The target is a Knr4/Smi1-like domain-containing protein from Bacteroidota, and the sequence used here may be a single domain of it. The site is made mostly of loops, with a few helix and strand residues among them, and it mixes acidic, basic and hydrophobic side chains.

Target sequence: MDYFDLVLEKIFSFENLGIKKMNNGAVLIGAAPHVAQKAFNHGIFKPLESKDIDFLEMENKTSLPKDYIDFLTQKSNGLNYFVGCLSFDGLRKQLGRDEEAAAQPFSLSDTNVWEKPKNAKPEYFFIGGYGYDGSKLYIDKITNKVHYCARRDATSLKEWNNFEEMMISETERIFKLFDDKGVRLVTSKETLPI

The binder is a nanobody (VHH), which starts from this sequence: QVQLQESGGGLVQPGGSLRLSCAASGFTFDDYDMYWVRQAPEKGLEWVSTIRPGGRRAYYKDSVKGRFTVSRDNAKNTLYLQMNSLKPEDAAQYYCARTPPYLNLFLYYDYRGQGTQVTVSS

Here is the predicted structure of the unmutated complex.
């Protein structure tokens, strides 16, 4: 069982709260009316094709980490847990906030091209973040480690040995912090990995 | 506490220009995506523009692209909307709004201001 089997098990454990399939291929799982009338706890998105990876590498002027390419093309174009408590970024193809455009990941390029934290080295590639304060996750392409950092400063505050280890660890941790309806059992700050 | 206060609306002729401002207080302004939304009489709330926290990336509804420019001054906690080549269909109450980081829900904004009226008439 790979790490994505765990991801699917956890997000689809909310299926009794409803599933919405969007025309763009997004699957929204577990209605979350305690957050907003049209909110869903989790989201997965249609996997990317190799031409999309070519576009991302050209736009970001760097190669993407192999583990993240595999995630984007074989599993999902990003991922959203508990209405943005933890999100993994992808390629955002539709702009705006109409219903279809809202059913997309946050943009990899927005962070890596336009809003890169200070102290980021060229080998860092940002892949997502936490909704409480906008703190971020990145892969160091030289070491293959995943690091957690503050929103605006890439200095590492926590690390995992690789993408798979981080995905397993954070998926298991985050899902313990919410009840079976997606209501948070801890303070918003306690959703951070540190 | 979070406050958003719009200003700069008014009456203009078709083809005219207006510059809206939104003063923000009670939160760390440069942590948030900021939005302009509008509501015409008997119509629902409509997204107009988004600007990212750093102010370097912006998005626009197709019908205003090329005519409207959103900007922000994070040192002054102020959001702006420059509206050029105004059309009668742009007449609406304009609101600035925010949403929590990493939250992209259909028309969900945790705070918005009271709005400023833009009227376009010959």
């Amino acid at each position: 069982m790979d790490y994505f089997d765990l991801v699917l098990e956890k997000i689809f454990s909310f299926e009794n709260l409803g599933i919405k399939k969007m025309n763009n291929g997004a699957v929204l799982i577990g209605a979350a009316p305690h957050v907003a009338q049209k909110a869903f706890n989790h989201g997965i998105f249609k996997p990317l094709e190799s031409k999309d990876i070519d576009f991302l590498e050209m736009e970001n002027k760097t190669s993407l980490p192999k583990d993240y390419i595999d995630f984007l093309t074989q599993k999902s174009n990003g991922l959203n847990y508990f209405v943005g408590c933890l999100s993994f970024d992808g390629l955002r193809k539709q702009l705006g906030r109409d219903e279809e455009a809202a059913a997309q990941p946050f943009s990899l390029s927005d962070t890596n091209v336009w809003e890169k934290p200070k102290n980021a080295k060229p080998e860092y590639f940002f892949i997502g973040g936490y909704g409480y304060d906008g703190s971020k996750l990145y892969i160091d392409k030289i070491t293959n480690k995943v690091h957690y950092c503050a929103r605006r400063d890439a200095t590492s505050l926590k690390e995992w040995n690789n993408f798979e280890e981080m995905m397993i660890s954070e998926t298991e941790r985050i899902f313990k912090l919410f009840d079976d309806k997606g209501v948070r059992l801890v303070t918003s700050k306690e959703t951070l990995p540190i | 506490q979070v406050q958003l206060q719009e200003s700069g609306g008014g009456l203009v002729q078709p083809g005219g220009s207006l510059r809206l401002s939104c003063a923000a207080s009670g939160f760390t302004f440069d942590d948030y995506d900021m939005y302009w939304v509008r509501q015409a009489p008997e119509k629902g709330l409509e997204w107009v523009s988004t600007i990212r926290p750093g102010g370097r990336r912006a998005y626009y509804k197709d019908s205003v692209k090329g005519r409207f420019t959103v900007s922000r001054d994070n040192a002054k906690n102020t959001l702006y909307l420059q509206m050029n080549s105004l059309k009668p269909e742009d007449a609406a109450q304009y609101y600035c709004a925010r949403t929590p980081p990493y939250l992209n829900l259909f028309l969900y904004y945790d705070y918005r201001g009271q709005g400023t009226q833009v009227t376009v008439s010959s």

Both chains are numbered sequentially, without an antibody numbering scheme. All structures and outcomes here are computed, so each verdict reflects how a predicted interface is rated and none comes from an assay.

At the start, the binder's CDR1 reaches target Arg151 and Arg152, while CDR2 lies against target Asp110, Trp114 and Glu115. CDR3 spreads from the target strands bearing Ser87 and Gly129 to the loops bearing Lys38 and Arg97. Each trial mutates the best design so far, called the current lead, and is compared with it.

Trial 1, Tyr102Pro in CDR3, is predicted to diminish binding sharply. The binder's tyrosine rests against target Ser87, Phe106 and Gly129, whereas the proline variant cannot be placed reliably on the target. Proline removes the aromatic ring and restricts the backbone, and either change could be responsible. The starting design remains the current lead.

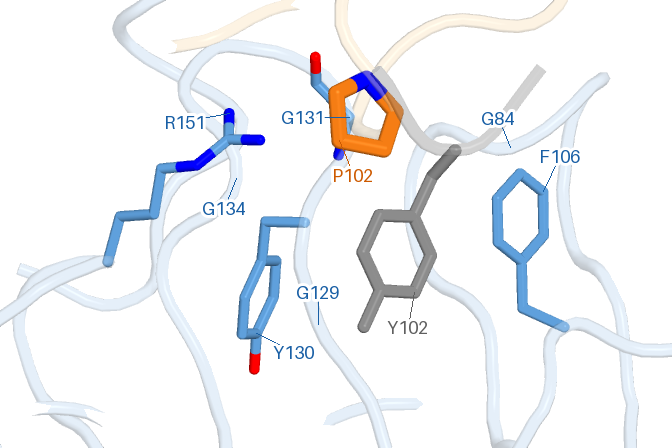
Tyr102Pro, overlaid on the earlier pose near target Phe106, Gly129 and Tyr130, with the old side chain in gray, the new one in orange and target residues in blue. Throughout, dashed lines are the polar contacts of just the one model drawn; the text goes by what most predictions agree on, which may be fewer bonds.

Trial 2, Tyr102Arg, is expected to give a much stronger binder. Arginine keeps the contacts with target Phe106 and Gly129 and extends them to Gly128 and Tyr130. It also forms a salt bridge with target Asp89 and hydrogen bonds to Ser87 and the Gly129 backbone. Elsewhere, binder Tyr109 gains a hydrogen bond to target Arg97. The likely explanation is that arginine's long stem supplies packing while its charged tip reaches an acid and several hydrogen-bond acceptors. This variant becomes the current lead.

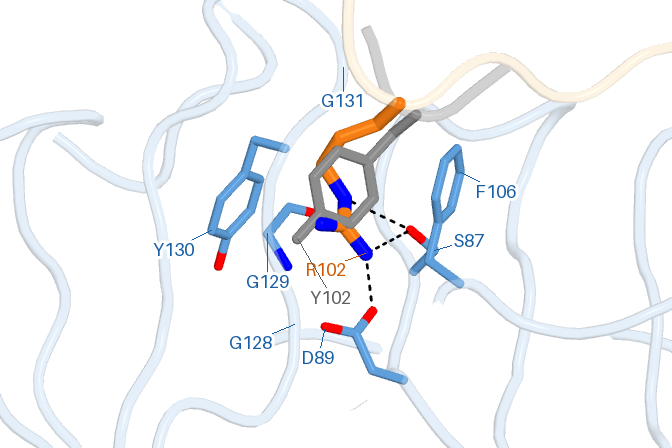
Tyr102Arg beside target Ser87, Asp89, Phe106 and Gly129.

In trial 3, Arg56Val + Phe106Lys is strongly disfavored by the calculation. In CDR2, valine still touches target Trp114 but lacks arginine's hydrogen bond to that residue's backbone. In CDR3, lysine stays against target Asp98 and Glu99 without forming a salt bridge, and it loses the phenylalanine's contact with target Lys38, possibly through charge repulsion. Binder Arg52 gains a salt bridge to target Glu115, but binder Tyr59 loses its packing against target Asp110, and binder Tyr109 its hydrogen bond to target Arg97. The trial cannot divide the blame between the mutations, and both are dropped.

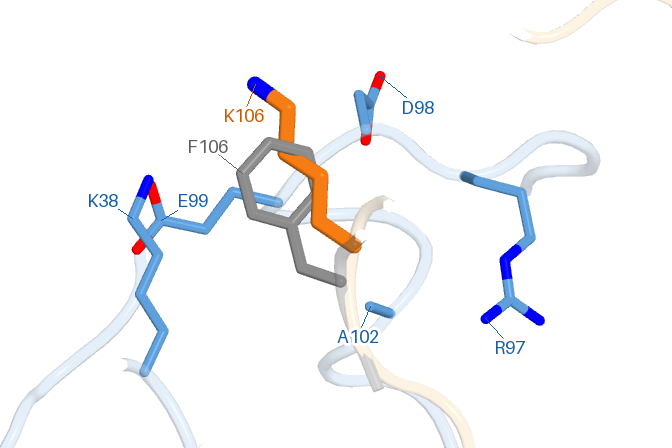
Phe106Lys near target Lys38, Asp98 and Glu99.

Arg102Ser, in trial 4, is expected to make a far weaker binder. No dependable arrangement of the complex emerges, so there are no new contacts to interpret. Serine can form hydrogen bonds, but it is uncharged and presumably too short to replace arginine's links to target Asp89, Ser87 and Gly129. The current lead keeps Arg102.

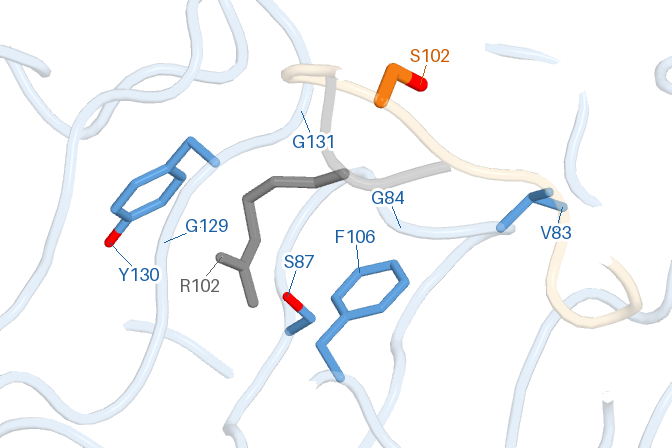
Arg102Ser with target Ser87, Phe106 and Gly129 through Gly131.

Trial 5 makes Leu105Met in CDR3 and leaves predicted binding about the same. Leucine sits against target Ala39 and Val83, with a backbone hydrogen bond to Arg97, whereas methionine lies against target Phe45 and Asn80. Other contacts rearrange too: binder Phe106 picks up target Ala39 and Phe40, binder Asn104 now bonds to target Arg97 through its backbone, and binder Tyr35 loses its hydrogen bond to that arginine. Gains and losses appear to cancel, and the mutation is not kept.

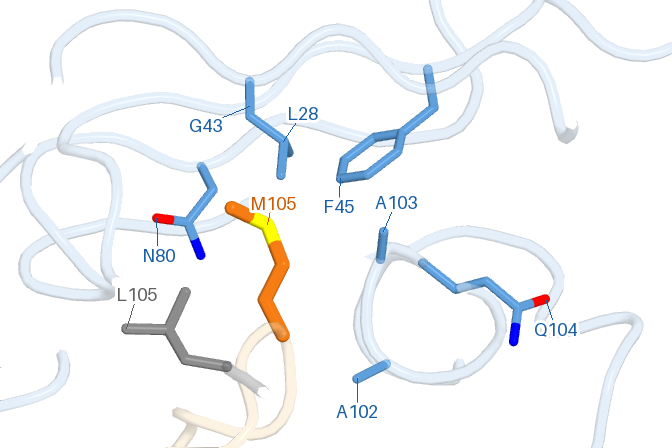
Leu105Met, with the old binder overlaid on the new pose, near target Phe45 and Asn80.

The calculation disfavors trial 6, Asp31Ser + Tyr35Leu in CDR1. Aspartate has a salt bridge to target Arg152 and a backbone hydrogen bond to Arg151, while serine only grazes Arg151. Likewise, tyrosine both lies against target Arg97 and hydrogen bonds to it, while leucine hardly reaches it. A couple of contacts appear in CDR3, but binder Trp47, Arg52 and Tyr59 each lose some packing. Both mutations remove a polar partner for a target arginine, so either could explain the result. Neither is carried forward.

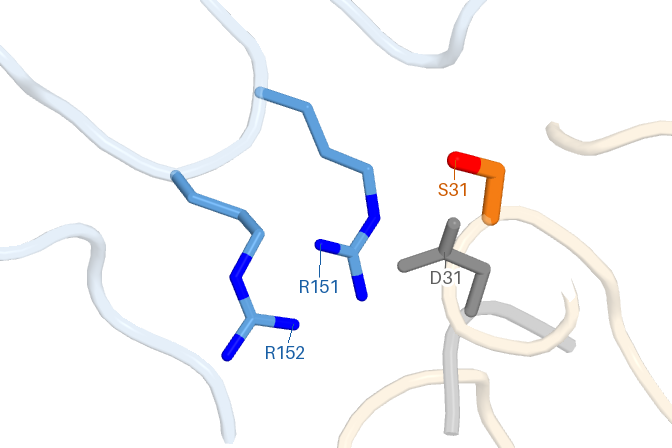
Asp31Ser next to target Arg151 and Arg152.

Trial 7, Leu105Val + Leu107Asp in CDR3, is predicted to boost binding. Valine gives up target Val83 but retains the contact with Ala39 and the backbone hydrogen bond to Arg97. Binder position 107 stays at the fringe, brushing target Arg97 as leucine and Lys38 as aspartate, and binder Arg102 adds a contact with target Gly131. These small changes do not clearly explain the gain. An acid may suit the basic neighborhood, but neither mutation is tested alone. Both enter the current lead.

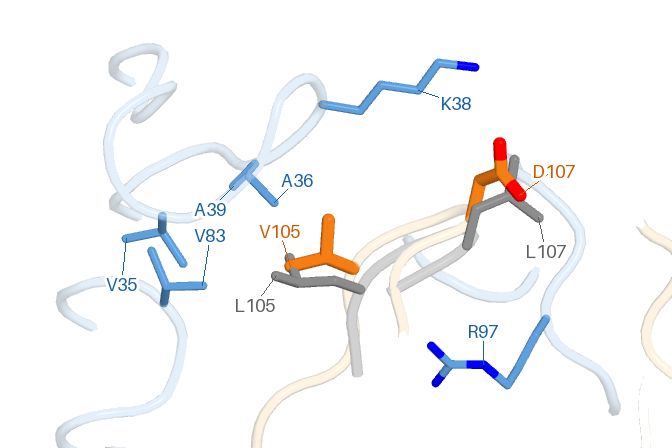
Leu105Val + Leu107Asp among target Lys38, Ala39, Val83 and Arg97.

With Arg102Thr + Val105Asp, the variant in trial 8 is expected to be a much weaker binder. Its position on the target is too uncertain to read contacts from. Threonine cannot reproduce arginine's salt bridge to target Asp89, and aspartate puts a charge where valine meets the nonpolar target Ala39. The earlier serine result suggests that losing arginine could be enough, which leaves the cost of the aspartate unknown. The current lead is unchanged.

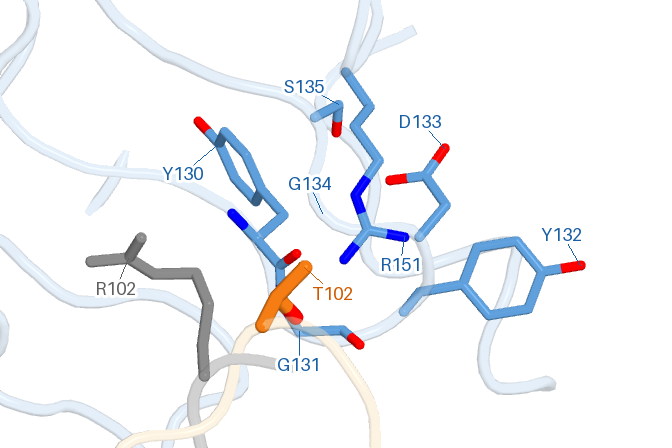
Arg102Thr, overlaid on the earlier pose, near target Tyr130 through Ser135 and Arg151.

Trial 9, Arg52Leu in CDR2, is favored by the calculation. Leucine preserves arginine's packing against target Asp110 and Glu115, although the salt bridge to Asp110 disappears, as does the one from binder Arg57. Meanwhile, binder Asp30 gains a salt bridge to target Arg152, and binder Val105 meets target Lys38. Surface salt bridges often contribute little because both partners must shed water to form them, so packing may suffice here, with the benefit perhaps arising from adjustments elsewhere. Leu52 joins the current lead.

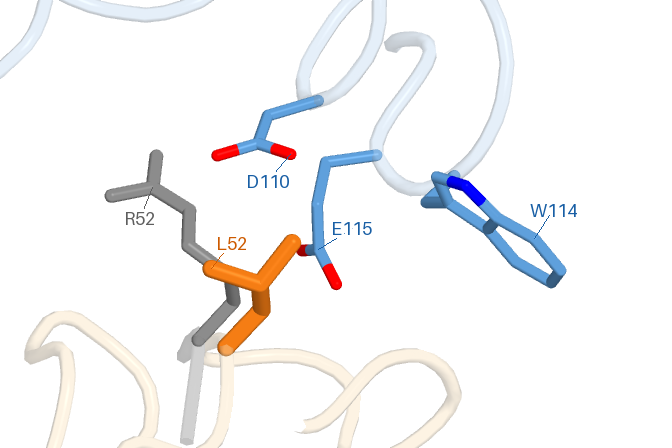
Arg52Leu alongside target Asp110, Trp114 and Glu115.

Arg57Val, also in CDR2, is predicted to diminish binding in trial 10. Both side chains touch target Trp114, and binder Pro101 even gains a contact with target Gly131, so the contacts offer no clear cause. One possibility is that a long, positively charged side chain covers the tryptophan ring better than a short, branched one. Arg57 stays.

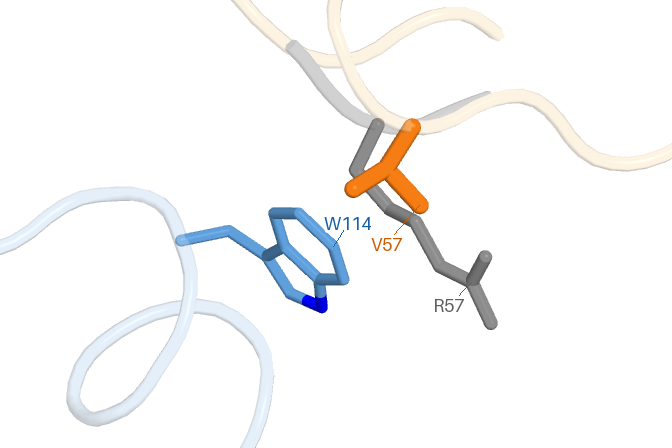
Arg57Val beside target Trp114.

In trial 11, Asn104Gln in CDR3 is neither favored nor disfavored by the calculation. Both amides lie against target Ala102 and Phe106. The longer glutamine exchanges a hydrogen bond to target Arg97 for bonds to target Arg92 and the backbones of target Ala102 and Gln104, while binder Val105 loses its backbone bond to target Arg97. New hydrogen bonds need not help when they displace existing ones. The current lead retains asparagine.

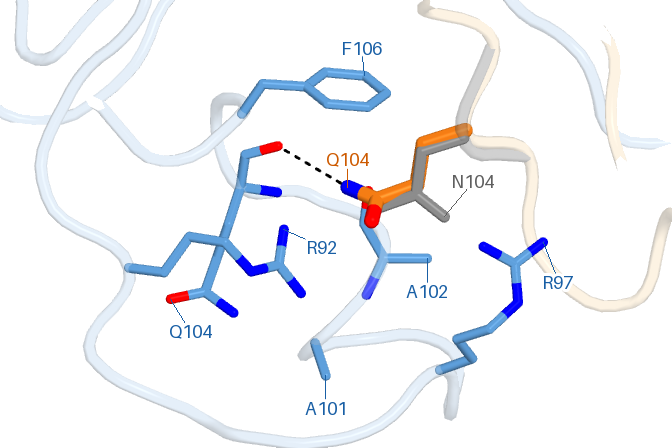
Asn104Gln surrounded by target Arg92, Arg97, Ala102, Gln104 and Phe106.

Trial 12 combines Thr99Asp + Arg102Leu in CDR3 and is predicted to diminish binding greatly. Aspartate forms a salt bridge with target Arg97, which threonine scarcely contacts. Leucine, however, touches only target Val83 in place of arginine's network around Asp89. The binder shifts on the target, its Asp30 loses the salt bridge to target Arg152, and its Asn104 lets go of target Arg97 and Phe106. The loss of arginine is a plausible cause, though the aspartate may contribute too. Both mutations are discarded.

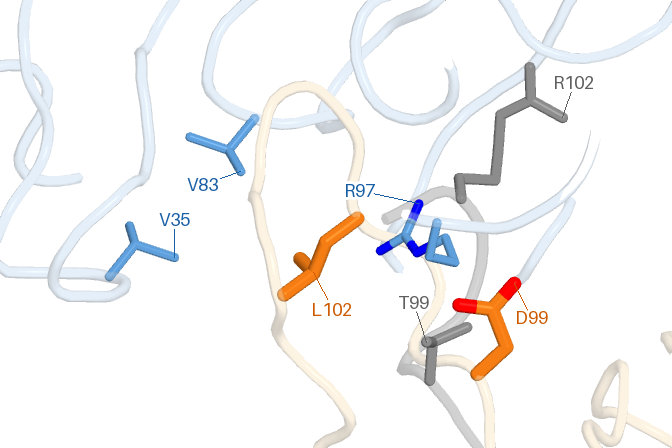
Thr99Asp + Arg102Leu, with the old binder overlaid on the new pose, near target Val35, Val83 and Arg97.

Trial 13, Asp30Gln in CDR1, is expected to bind about as well as the current lead. The salt bridge to target Arg152 goes, but the hydrogen bond from the binder's backbone to that residue remains. This suggests that the charge is dispensable, and it makes that salt bridge an unlikely explanation for the gain in trial 9. Asp30 is retained.

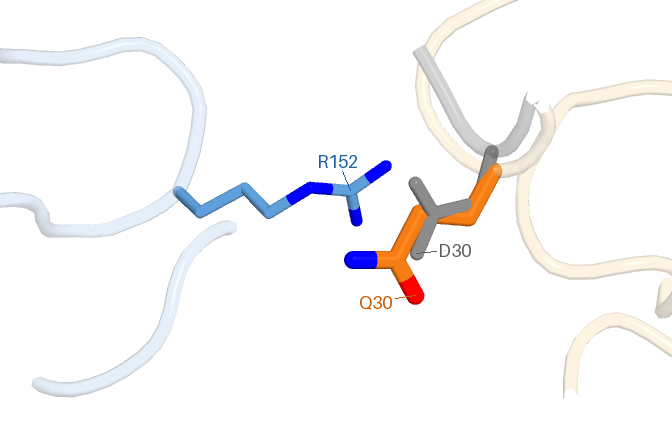
Asp30Gln next to target Arg152.

Arg56Asp reverses a CDR2 charge in trial 14, with essentially no change in predicted binding. In the current lead, binder Arg56 simply rests against target Trp114, and aspartate does the same. Such tolerance hints that Phe106Lys is the more costly mutation in trial 3, although that trial uses valine at position 56 and a different background. The mutation is not adopted.

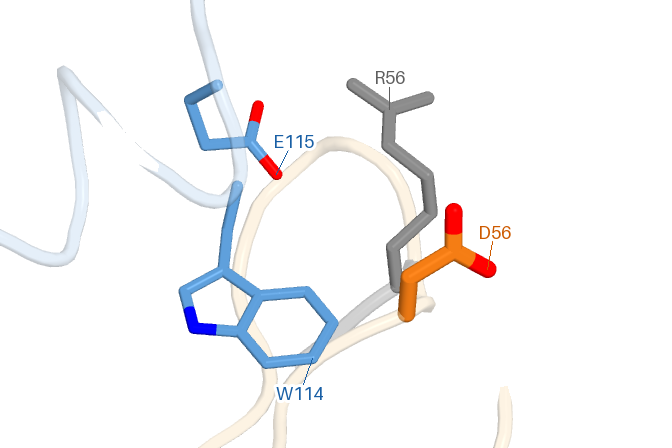
Arg56Asp near target Trp114 and Glu115.

Trial 15, Thr99Tyr, is heavily disfavored by the calculation. Tyrosine reaches target Arg97, which threonine only skims, and adds both packing and a hydrogen bond. Yet that arginine loses its hydrogen bonds to binder Tyr109 and the backbone of binder Tyr108. The bulky ring seems to compete with its own CDR3 neighbors, and a regained contact between binder Arg102 and target Phe106 does not compensate. Thr99 stays.

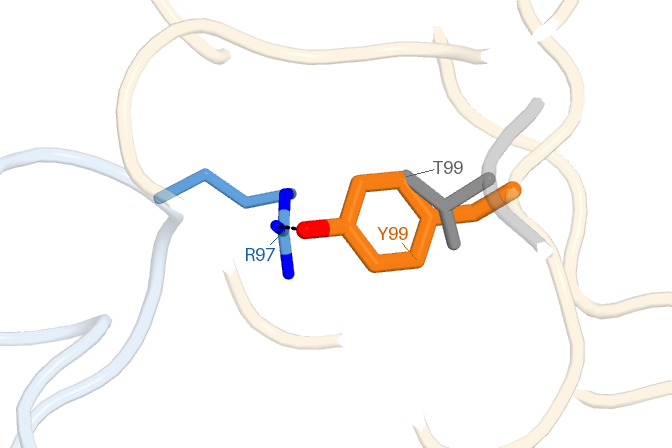
Thr99Tyr beside target Arg97.

In trial 16, Arg56His leaves expected binding roughly level. Histidine trades arginine's contact with target Trp114 for one with Glu115, and the backbones of binder Gly55 and His56 both hydrogen bond to that glutamate. The position again appears tolerant, and the current lead stands.

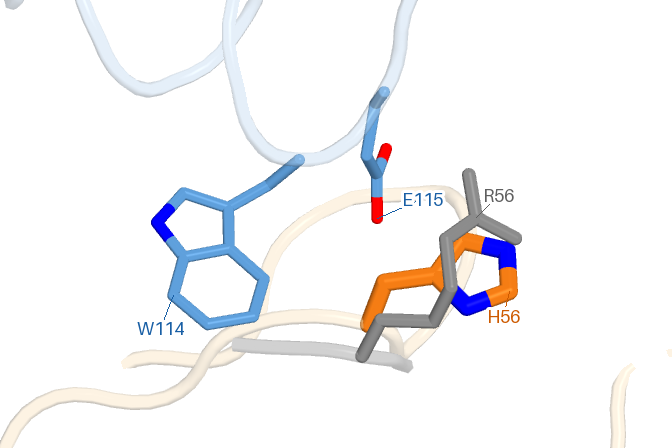
Arg56His with target Trp114 and Glu115.

The best design overall is the variant from trial 9, which carries Arg52Leu + Tyr102Arg + Leu105Val + Leu107Asp. It is expected to be a much stronger binder than the starting design, and its interface is predicted with confidence.

Final sequence: QVQLQESGGGLVQPGGSLRLSCAASGFTFDDYDMYWVRQAPEKGLEWVSTILPGGRRAYYKDSVKGRFTVSRDNAKNTLYLQMNSLKPEDAAQYYCARTPPRLNVFDYYDYRGQGTQVTVSS

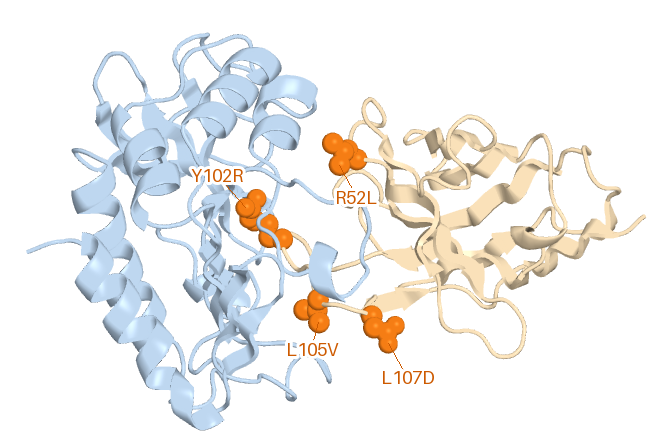
The whole final complex, with the target in pale blue, the binder in pale orange and the side chains that differ from the start as orange spheres.

Against this target, the predictions most clearly favor arginine at binder position 102, where a long, positive side chain can pair with target Asp89 and hydrogen bond to Ser87 and the Gly129 backbone. Tyrosine, proline and serine all fare far worse, as do the double mutants containing threonine or leucine. The predictions also favor preserving the contacts around target Arg97, made by binder Tyr35, Trp47, Asn104 and Tyr109 and the backbones of Val105 and Tyr108, with a small threonine at binder position 99.

In CDR2, the modelled preference is for leucine over arginine at position 52, against target Asp110 and Glu115, and for arginine over valine at 57, against target Trp114. Evidence from paired mutations supports the binder's acidic Asp31, its aromatic Tyr35 and Phe106, and a compact hydrophobic Val105 together with Asp107. Binder positions 30, 56 and 104 accept the single mutations tried there. The predictions argue against replacing binder Arg102, crowding target Arg97 with a bulky side chain, and assuming that every charge on the target needs an opposite charge facing it.